# Editing a minibinder against viridiflorene synthase

This site on viridiflorene synthase from *Sesamum radiatum* presents helices on which hydrophobic side chains lie among acidic and basic ones. The chemical problem is to cover the nonpolar surface while leaving nearby charges with water or a suitable partner.

Target sequence, possibly a single domain: MDVHPTISSFSPSIWGNTFTSFSADINKVQEKYAEAVEALMEEARSMLMAKGKTTADRLILIDTLERLGVAYHFEQEIEDQLQNIFKSHSEREDDYDLFITALQFRLLRQHRYFVCSSVFDKFKSENNEFKETLKSDAKGLLSLFEAAHLRIHGETILEEAVYNPSFEAYAATIRTSTSRPSEESSAAPTP

Starting binder, 65 residues: MTEEERKEERKRLVMERPSEVLSEIEPRIGDDPGSPEMWKHLKRLFLYKTSIDYGVDFPIEPFLN

This is the structural model for those sequences.
Amino acid sequence: MDVHPTISSFSPSIWGNTFTSFSADINKVQEKYAEAVEALMEEARSMLMAKGKTTADRLILIDTLERLGVAYHFEQEIEDQLQNIFKSHSEREDDYDLFITALQFRLLRQHRYFVCSSVFDKFKSENNEFKETLKSDAKGLLSLFEAAHLRIHGETILEEAVYNPSFEAYAATIRTSTSRPSEESSAAPTP
Amino acid sequence: MTEEERKEERKRLVMERPSEVLSEIEPRIGDDPGSPEMWKHLKRLFLYKTSIDYGVDFPIEPFLN
Repeated sequence: MDVHPTISSFSPSIWGNTFTSFSADINKVQEKYAEAVEALMEEARSMLMAKGKTTADRLILIDTLERLGVAYHFEQEIEDQLQNIFKSHSEREDDYDLFITALQFRLLRQHRYFVCSSVFDKFKSENNEFKETLKSDAKGLLSLFEAAHLRIHGETILEEAVYNPSFEAYAATIRTSTSRPSEESSAAPTP
Repeated sequence: MTEEERKEERKRLVMERPSEVLSEIEPRIGDDPGSPEMWKHLKRLFLYKTSIDYGVDFPIEPFLN
């Protein structure tokens, strides 16, 4: 029986050359690695719950777990931390850079906590343009670009972030380095 | 794009392109002294968990290097 449907998206070539010759029953792999995965998950939980972490460290860890697709294992812990971060975010006088400011904004809005876009005002010059020093902050610009996609109508500071040529060029570079370019030129119109 | 469609697309990306997923995330890791250690552990968790979820057995540790 040939099972080449979209479910078999484990194309060996996608995992690199060493991956192409291995295939195993899910149950056999589970038995082989179950204890190791449990230990790794408990280590990740310990990192997530560790005392003494800064808010920035917590945001980075949460974002990483979500991007890795493993955050659902820590759903309650993440929600509790984001709620606490939201409750204190307007009282924070921390001198967050653009990277953390945008990351906090994005994660909180993704989790349905409304953070005002005025948190970005400190990154604008008196000319109502983003400060020139930000052009060398690739990490911050990427973070801002991602956060800007969660804007609501009327948040002009975030509209500028999406449509600024420097931000768009950086976003395109990141897409090229992390995934195949768009496949928008399909010959058949399928959804 | 609906929320459910976005989540399914992320799951597909993780399944199909794990090295690209890792490369996308690595520039976003913080610069704190503990960040390389955290990233190393999370990469390991990701690869082992993905291997279990999709029933693929391959030598993970060489891949991490």

The binder met the target through two helices, their connecting loop and a trailing loop. All structures and binding changes described here were predicted by computation, and none was observed experimentally.

## Step 1: G30P/I52A

Binder Gly30, in the connecting loop, only grazed target Ile60 and Lys139. Binder Ile52, in helix 2, rested against target Gln30, Tyr33 and Val37. Replacing them with proline and alanine was predicted to be beneficial, and this became the running best.

The binder shifted, seating Pro30 on target Ile60 and Phe99, while Ala52 kept only faint contact with its old neighbours. Binder Arg10 moved from target Arg67 to Phe22. Proline may have stiffened the loop while covering nonpolar surface, and alanine may have let helix 2 settle differently, but their contributions could not be separated.

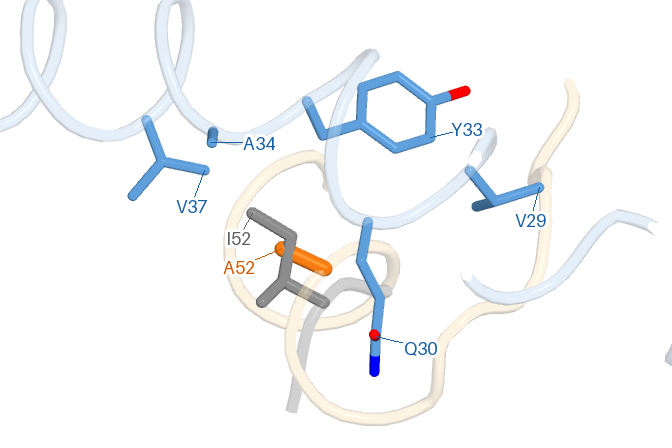
I52A beside target Gln30, Tyr33 and Val37, with the old side chain gray, the new one orange and target residues blue. These views use one predicted model apiece and draw its polar contacts as dashes; only those that persist from model to model count as bonds in the text.

## Step 2: P30D/D32K

In the binder's connecting loop, Pro30 lay on target Ile60 and Phe99, and Asp32 sat near the like charge of target Asp57. The pair of edits was predicted to be strongly deleterious.

Neither new residue held a steady contact. The binder moved, and its Pro33 took over the Ile60 and Phe99 patch. Any relief of repulsion at position 32 was probably outweighed by placing a carboxylate where a nonpolar ring had fitted.

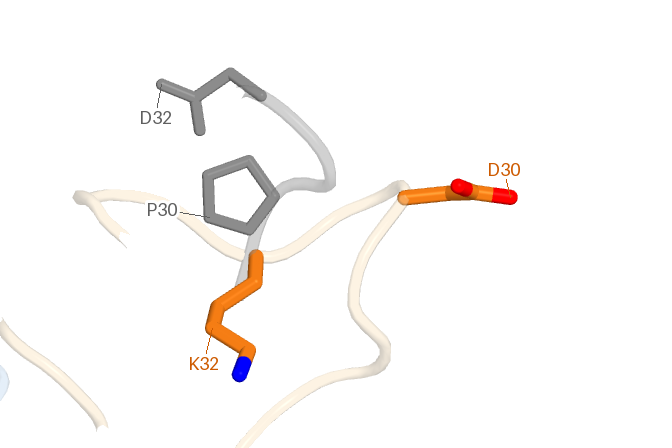
P30D/D32K, with the earlier binder superimposed on the variant.

## Step 3: I29V/H41T

Binder Ile29 hydrogen-bonded through its backbone to target Lys139. In helix 2, His41 bonded to the backbone of target Leu40 and also touched Glu43 and Met47. Shortening both side chains was predicted to be deleterious.

Thr41 hydrogen-bonded to target Glu43 and still touched Met47, but no longer reached Leu40. Val29 lost the backbone bond, binder Asp31 lost a salt bridge to target Lys139, and Pro30 left target Phe99. A loosened loop, reduced coverage by helix 2, or both could explain the result.

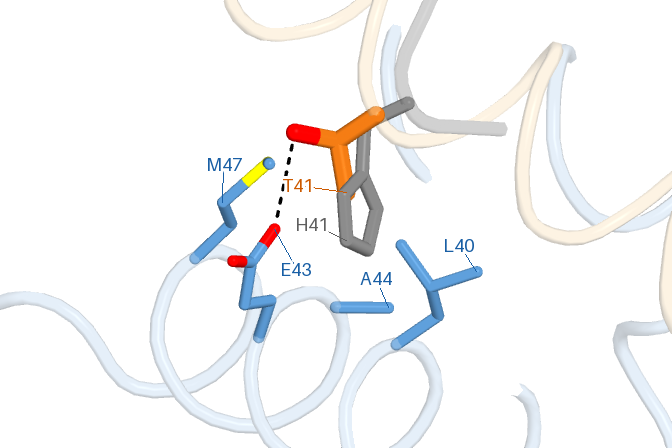
H41T beside target Leu40, Glu43, Ala44 and Met47.

## Step 4: I29L/S51M

Binder Ile29, with its backbone bond to target Lys139, became leucine, while Ser51, touching target Tyr33 from helix 2, became methionine. This combination was predicted to be beneficial and was carried forward as the running best.

Both contacts persisted. In helix 1, binder Lys7 gained a salt bridge to target Asp25, although binder Glu3 also approached that negative charge. Methionine may cover the tyrosine ring better than serine, and leucine may suit the loop's shape, but the contacts did not single out a cause.

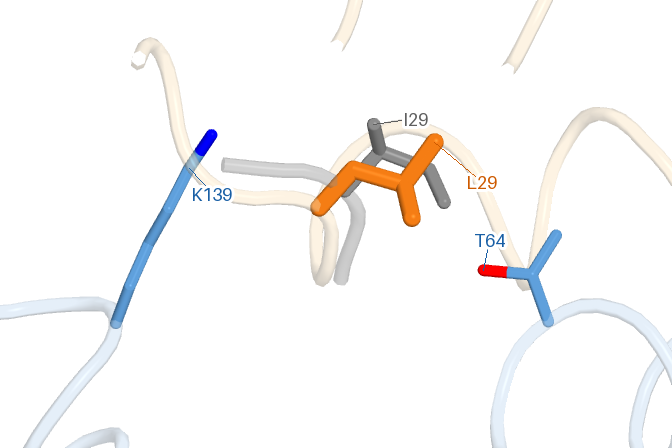
I29L near target Thr64 and Lys139.

## Step 5: E24D/Y48K

Binder Glu24, in helix 1, had no lasting target partner, whereas Tyr48, in helix 2, lay across target Tyr33, Ala36 and Leu40. The prediction for these edits was strongly deleterious.

The variant could not be placed reliably, so its contacts were unknown. Exchanging a broad aromatic ring for a flexible, charged chain on a hydrophobic patch seemed the likelier cause, though aspartate could also have weakened helix 1.

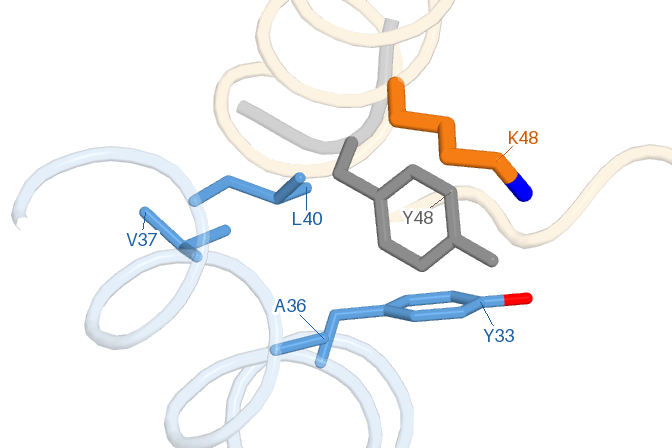
Y48K overlaid on the earlier complex, beside target Tyr33, Ala36, Val37 and Leu40.

## Step 6: L29V/A52I

Binder Leu29 and Ala52 made backbone hydrogen bonds to target Lys139 and Gln30, respectively. Introducing valine and restoring isoleucine was predicted to be strongly deleterious.

Ile52 again touched target Gln30, Tyr33 and Val37, but the binder shifted and both backbone bonds disappeared. As in step 3, valine at 29 coincided with binder Pro30 leaving target Phe99. Valine may be too short to support the loop, and the added bulk at 52 may have displaced helix 2.

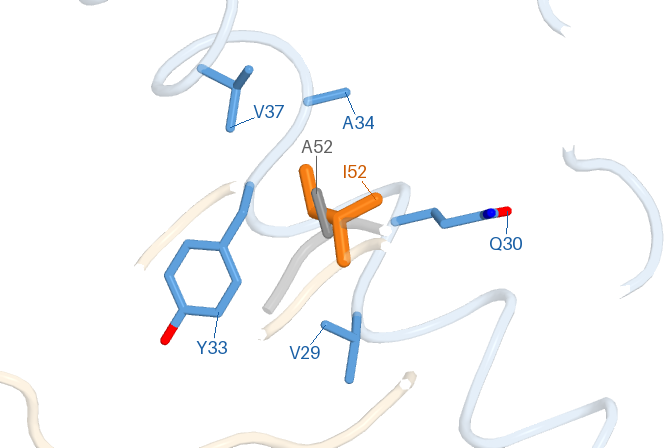
A52I among target Gln30, Tyr33, Ala34 and Val37.

## Step 7: Y48K/K49E

Binder Tyr48 covered target Tyr33, Ala36 and Leu40, while its neighbour Lys49 hydrogen-bonded to target Tyr72 and leaned on His73. Together, the edits were predicted to be strongly deleterious.

No dependable complex emerged. Both variants carrying Lys48 had now fared badly, suggesting a need for the ring, although neither isolated that edit. Glutamate at 49 also removed a hydrogen-bond donor and reversed the charge.

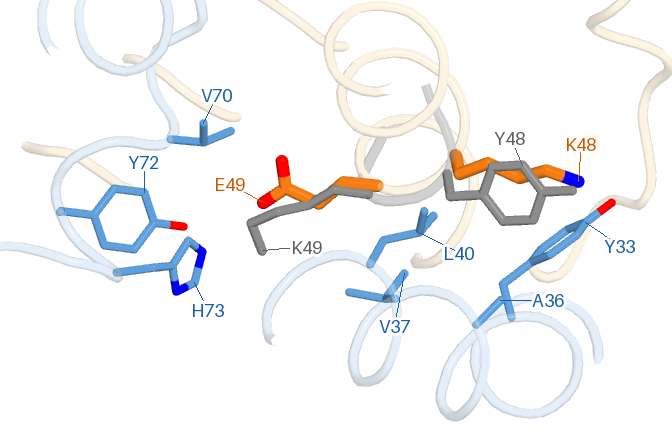
Y48K/K49E overlaid on the earlier complex, near target Tyr33, Leu40, Tyr72 and His73.

## Step 8: A52I/Y54N

Near the end of binder helix 2, the Ala52 backbone bonded to target Gln30, and Tyr54 just brushed target Ile26. A strongly deleterious effect was predicted for this pair.

The binder's position became uncertain. Isoleucine had been accommodated in the starting design, so its bulk alone was an incomplete explanation. Asparagine, a poor helix former, may have unsettled this turn.

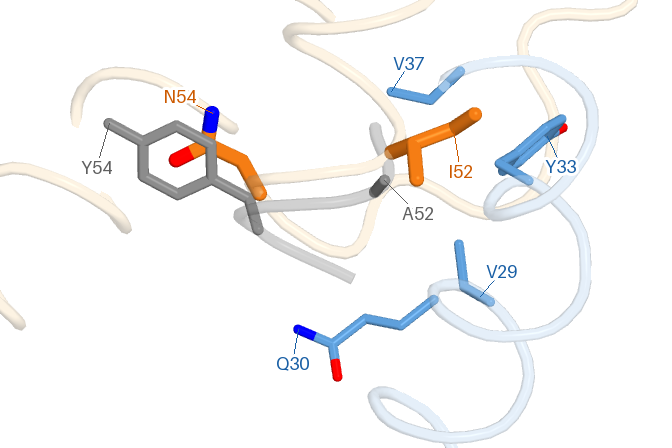
A52I/Y54N overlaid on the earlier complex, beside target Val29, Gln30, Tyr33 and Val37.

## Step 9: R28L/P30V

Binder Arg28, ending helix 1, touched target Leu142 and formed a salt bridge with Glu146, despite the nearby positive charge of target Arg67. Binder Pro30 covered target Ile60 and Phe99. Substituting leucine and valine was predicted to be strongly deleterious.

There was no trustworthy arrangement to inspect. Leucine could not keep the salt bridge, and valine lacked proline's backbone constraint, so either edit might have released this end of the interface.

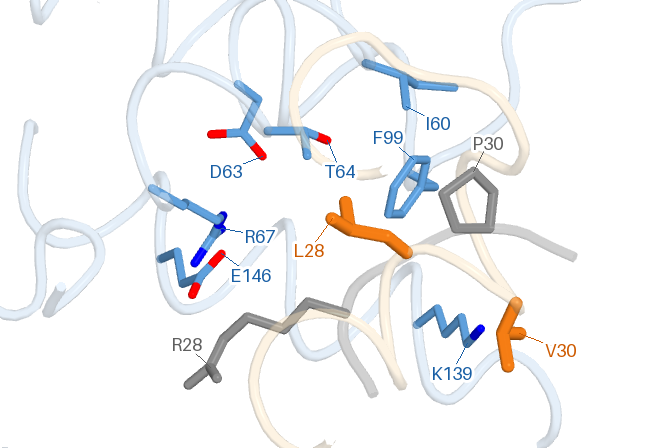
R28L/P30V overlaid on the earlier complex, near target Ile60, Arg67, Phe99 and Glu146.

## Step 10: P27K/R44E

Binder Pro27, late in helix 1, made glancing contact with target Lys139, and Arg44, in helix 2, lay against target Leu40. These edits were predicted to be strongly deleterious.

The new contacts could not be established. Lysine at 27 might have repelled target Lys139, while glutamate at 44 would have brought negative charge near target Glu43.

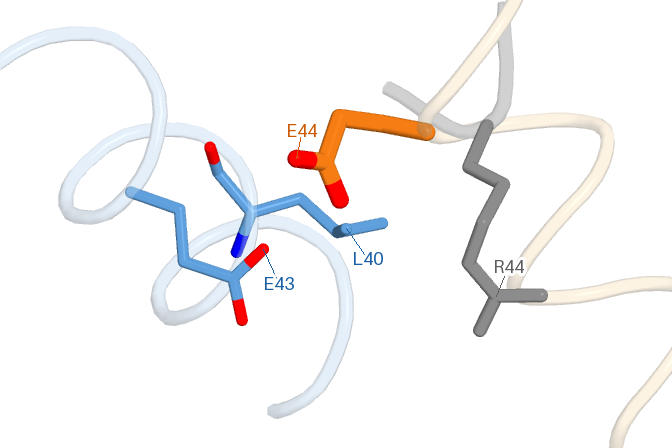
R44E overlaid on the earlier complex, beside target Leu40 and Glu43.

## Step 11: L45E/Y54K

Binder Leu45 sat against target Leu40 and Met41, midway along helix 2, while Tyr54 skimmed target Ile26. Charging both positions was predicted to be strongly deleterious.

The variant found no convincing placement. Burying a carboxylate among nonpolar side chains costs hydration, which made L45E the more plausible cause, without excluding Y54K.

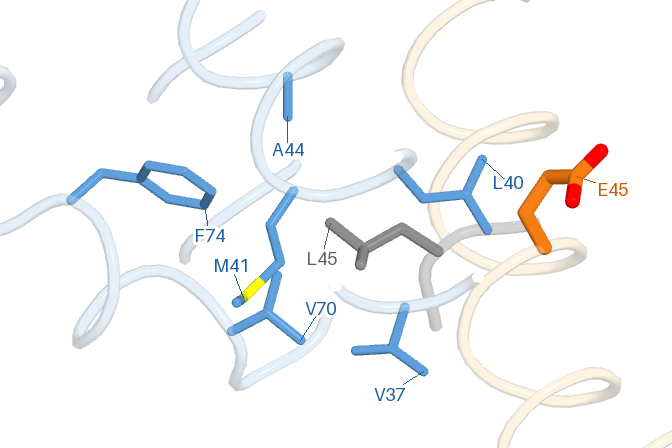
L45E overlaid on the earlier complex, among target Leu40, Met41, Val70 and Phe74.

## Step 12: M38Q/M51A

In binder helix 2, Met38 touched target Ile60 and Leu61, and Met51 touched target Tyr33. Replacing both methionines was predicted to be deleterious.

Gln38 retained only target Leu61, and Ala51 still reached Tyr33. Binder Leu42 also lost target Leu65. A polar amide and a small methyl group probably covered these hydrophobic surfaces less completely.

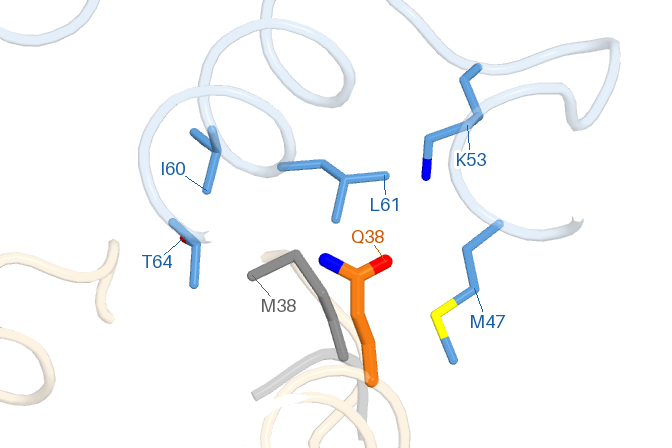
M38Q near target Met47, Ile60, Leu61 and Thr64.

## Step 13: E3D/R44T

Binder Glu3, early in helix 1, hydrogen-bonded to target Ser21 near Asp25, and binder Arg44 rested on target Leu40. The shorter replacements were predicted to be strongly deleterious.

Thr44 still touched Leu40, but Asp3 had no stable partner. The binder shifted, losing the salt bridge from its Lys7 to target Asp25 and the backbone bond from its Leu29 to target Lys139. Side-chain reach may have mattered at either position, though local contacts did not fully explain such widespread changes.

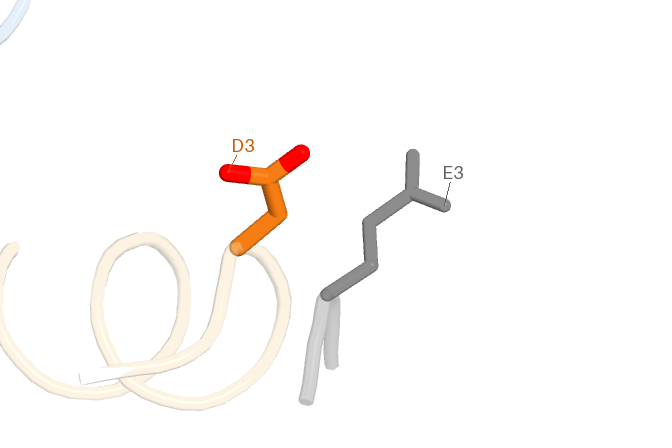
E3D, with the earlier binder superimposed on the variant.

## Step 14: L29Q/G55W

Binder Leu29 made its backbone bond to target Lys139. Gly55, in the trailing loop, lay lightly against target Asp25, Ile26, Val29 and Gln30. The predicted effect of the two edits was strongly deleterious.

No reliable geometry was obtained. Tryptophan probably lacked room where glycine approached the target helix, and glutamine may separately have disturbed the connecting loop.

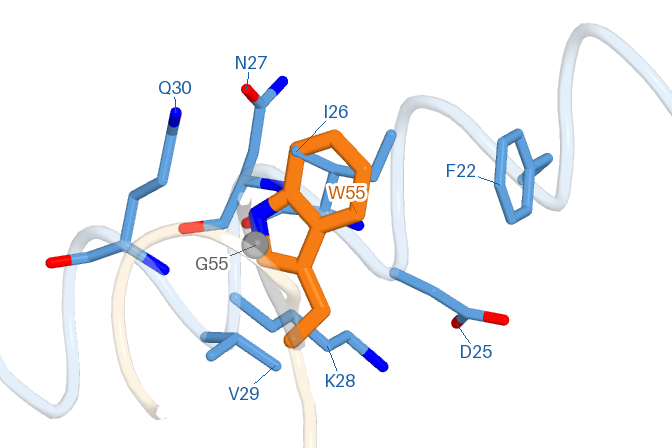
G55W overlaid on the earlier complex, near target Asp25, Ile26, Val29 and Gln30.

## Step 15: D31Y/A52Y

Binder Asp31, in the connecting loop, formed a salt bridge with target Lys139, and the Ala52 backbone bonded to target Gln30. Tyrosine at both positions was predicted to be deleterious.

Tyr31 hydrogen-bonded to target Asp63 and touched Phe99 and Lys139. Tyr52 kept the backbone bond and lay against target Gln30, Ala34 and Val37. However, the binder shifted, and helix 1 lost its links to target Ser21 and Asp25. The added packing apparently did not repay the lost polar interactions.

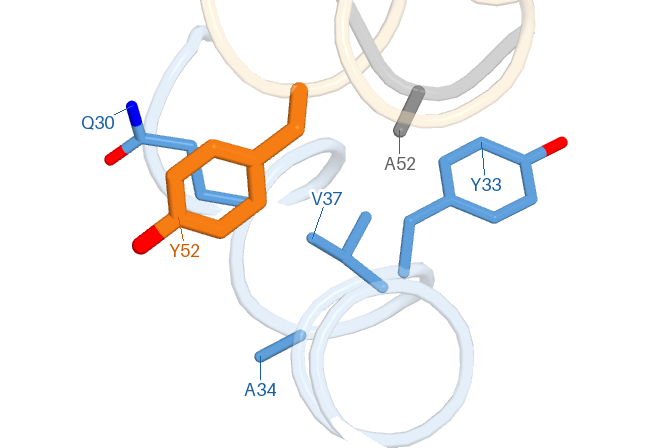
A52Y beside target Gln30, Tyr33, Ala34 and Val37.

## The resulting design

The overall best came from step 4 and carried I29L/G30P/S51M/I52A. Relative to the start, these edits together were predicted to be strongly beneficial, and the complex was modelled with confidence.

Final sequence: MTEEERKEERKRLVMERPSEVLSEIEPRLPDDPGSPEMWKHLKRLFLYKTMADYGVDFPIEPFLN

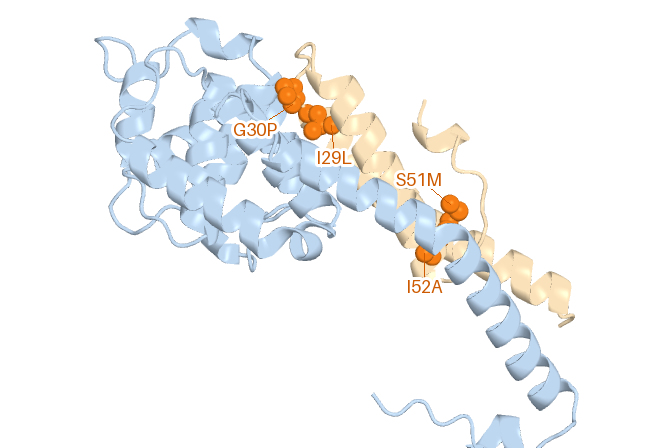
The whole complex, with the target pale blue, the binder pale orange and the I29L/G30P/S51M/I52A side chains as orange spheres.

## What this target wants from a binder

Because edits came in pairs, individual preferences remained inferences. The predictions favored a hydrophobic face on binder helix 2. Met38, Trp39, Leu42 and Phe46 covered the target helix spanning Ile60 to Leu68, while Leu45, Tyr48 and Met51 covered the stretch from target Tyr33 to Met41. Small residues suited binder positions 52 and 55.

In the connecting loop, the predictions favored Leu29, with its backbone bonded to target Lys139, and a rigid, nonpolar Pro30 against target Ile60 and Phe99. Around this core, binder Lys7, Arg28, Asp31 and Asp57 paired with target Asp25, Glu146, Lys139 and Lys32, respectively, while binder Glu3, His41 and Lys49 supplied hydrogen bonds.

The predictions disfavored designs with charge at binder positions 30, 45 or 48, valine at 29, shorter replacements for Arg44, or bulk at 52 and 55. They favored keeping the hydrophobic face and its polar anchors intact over adding contacts at the expense of those anchors.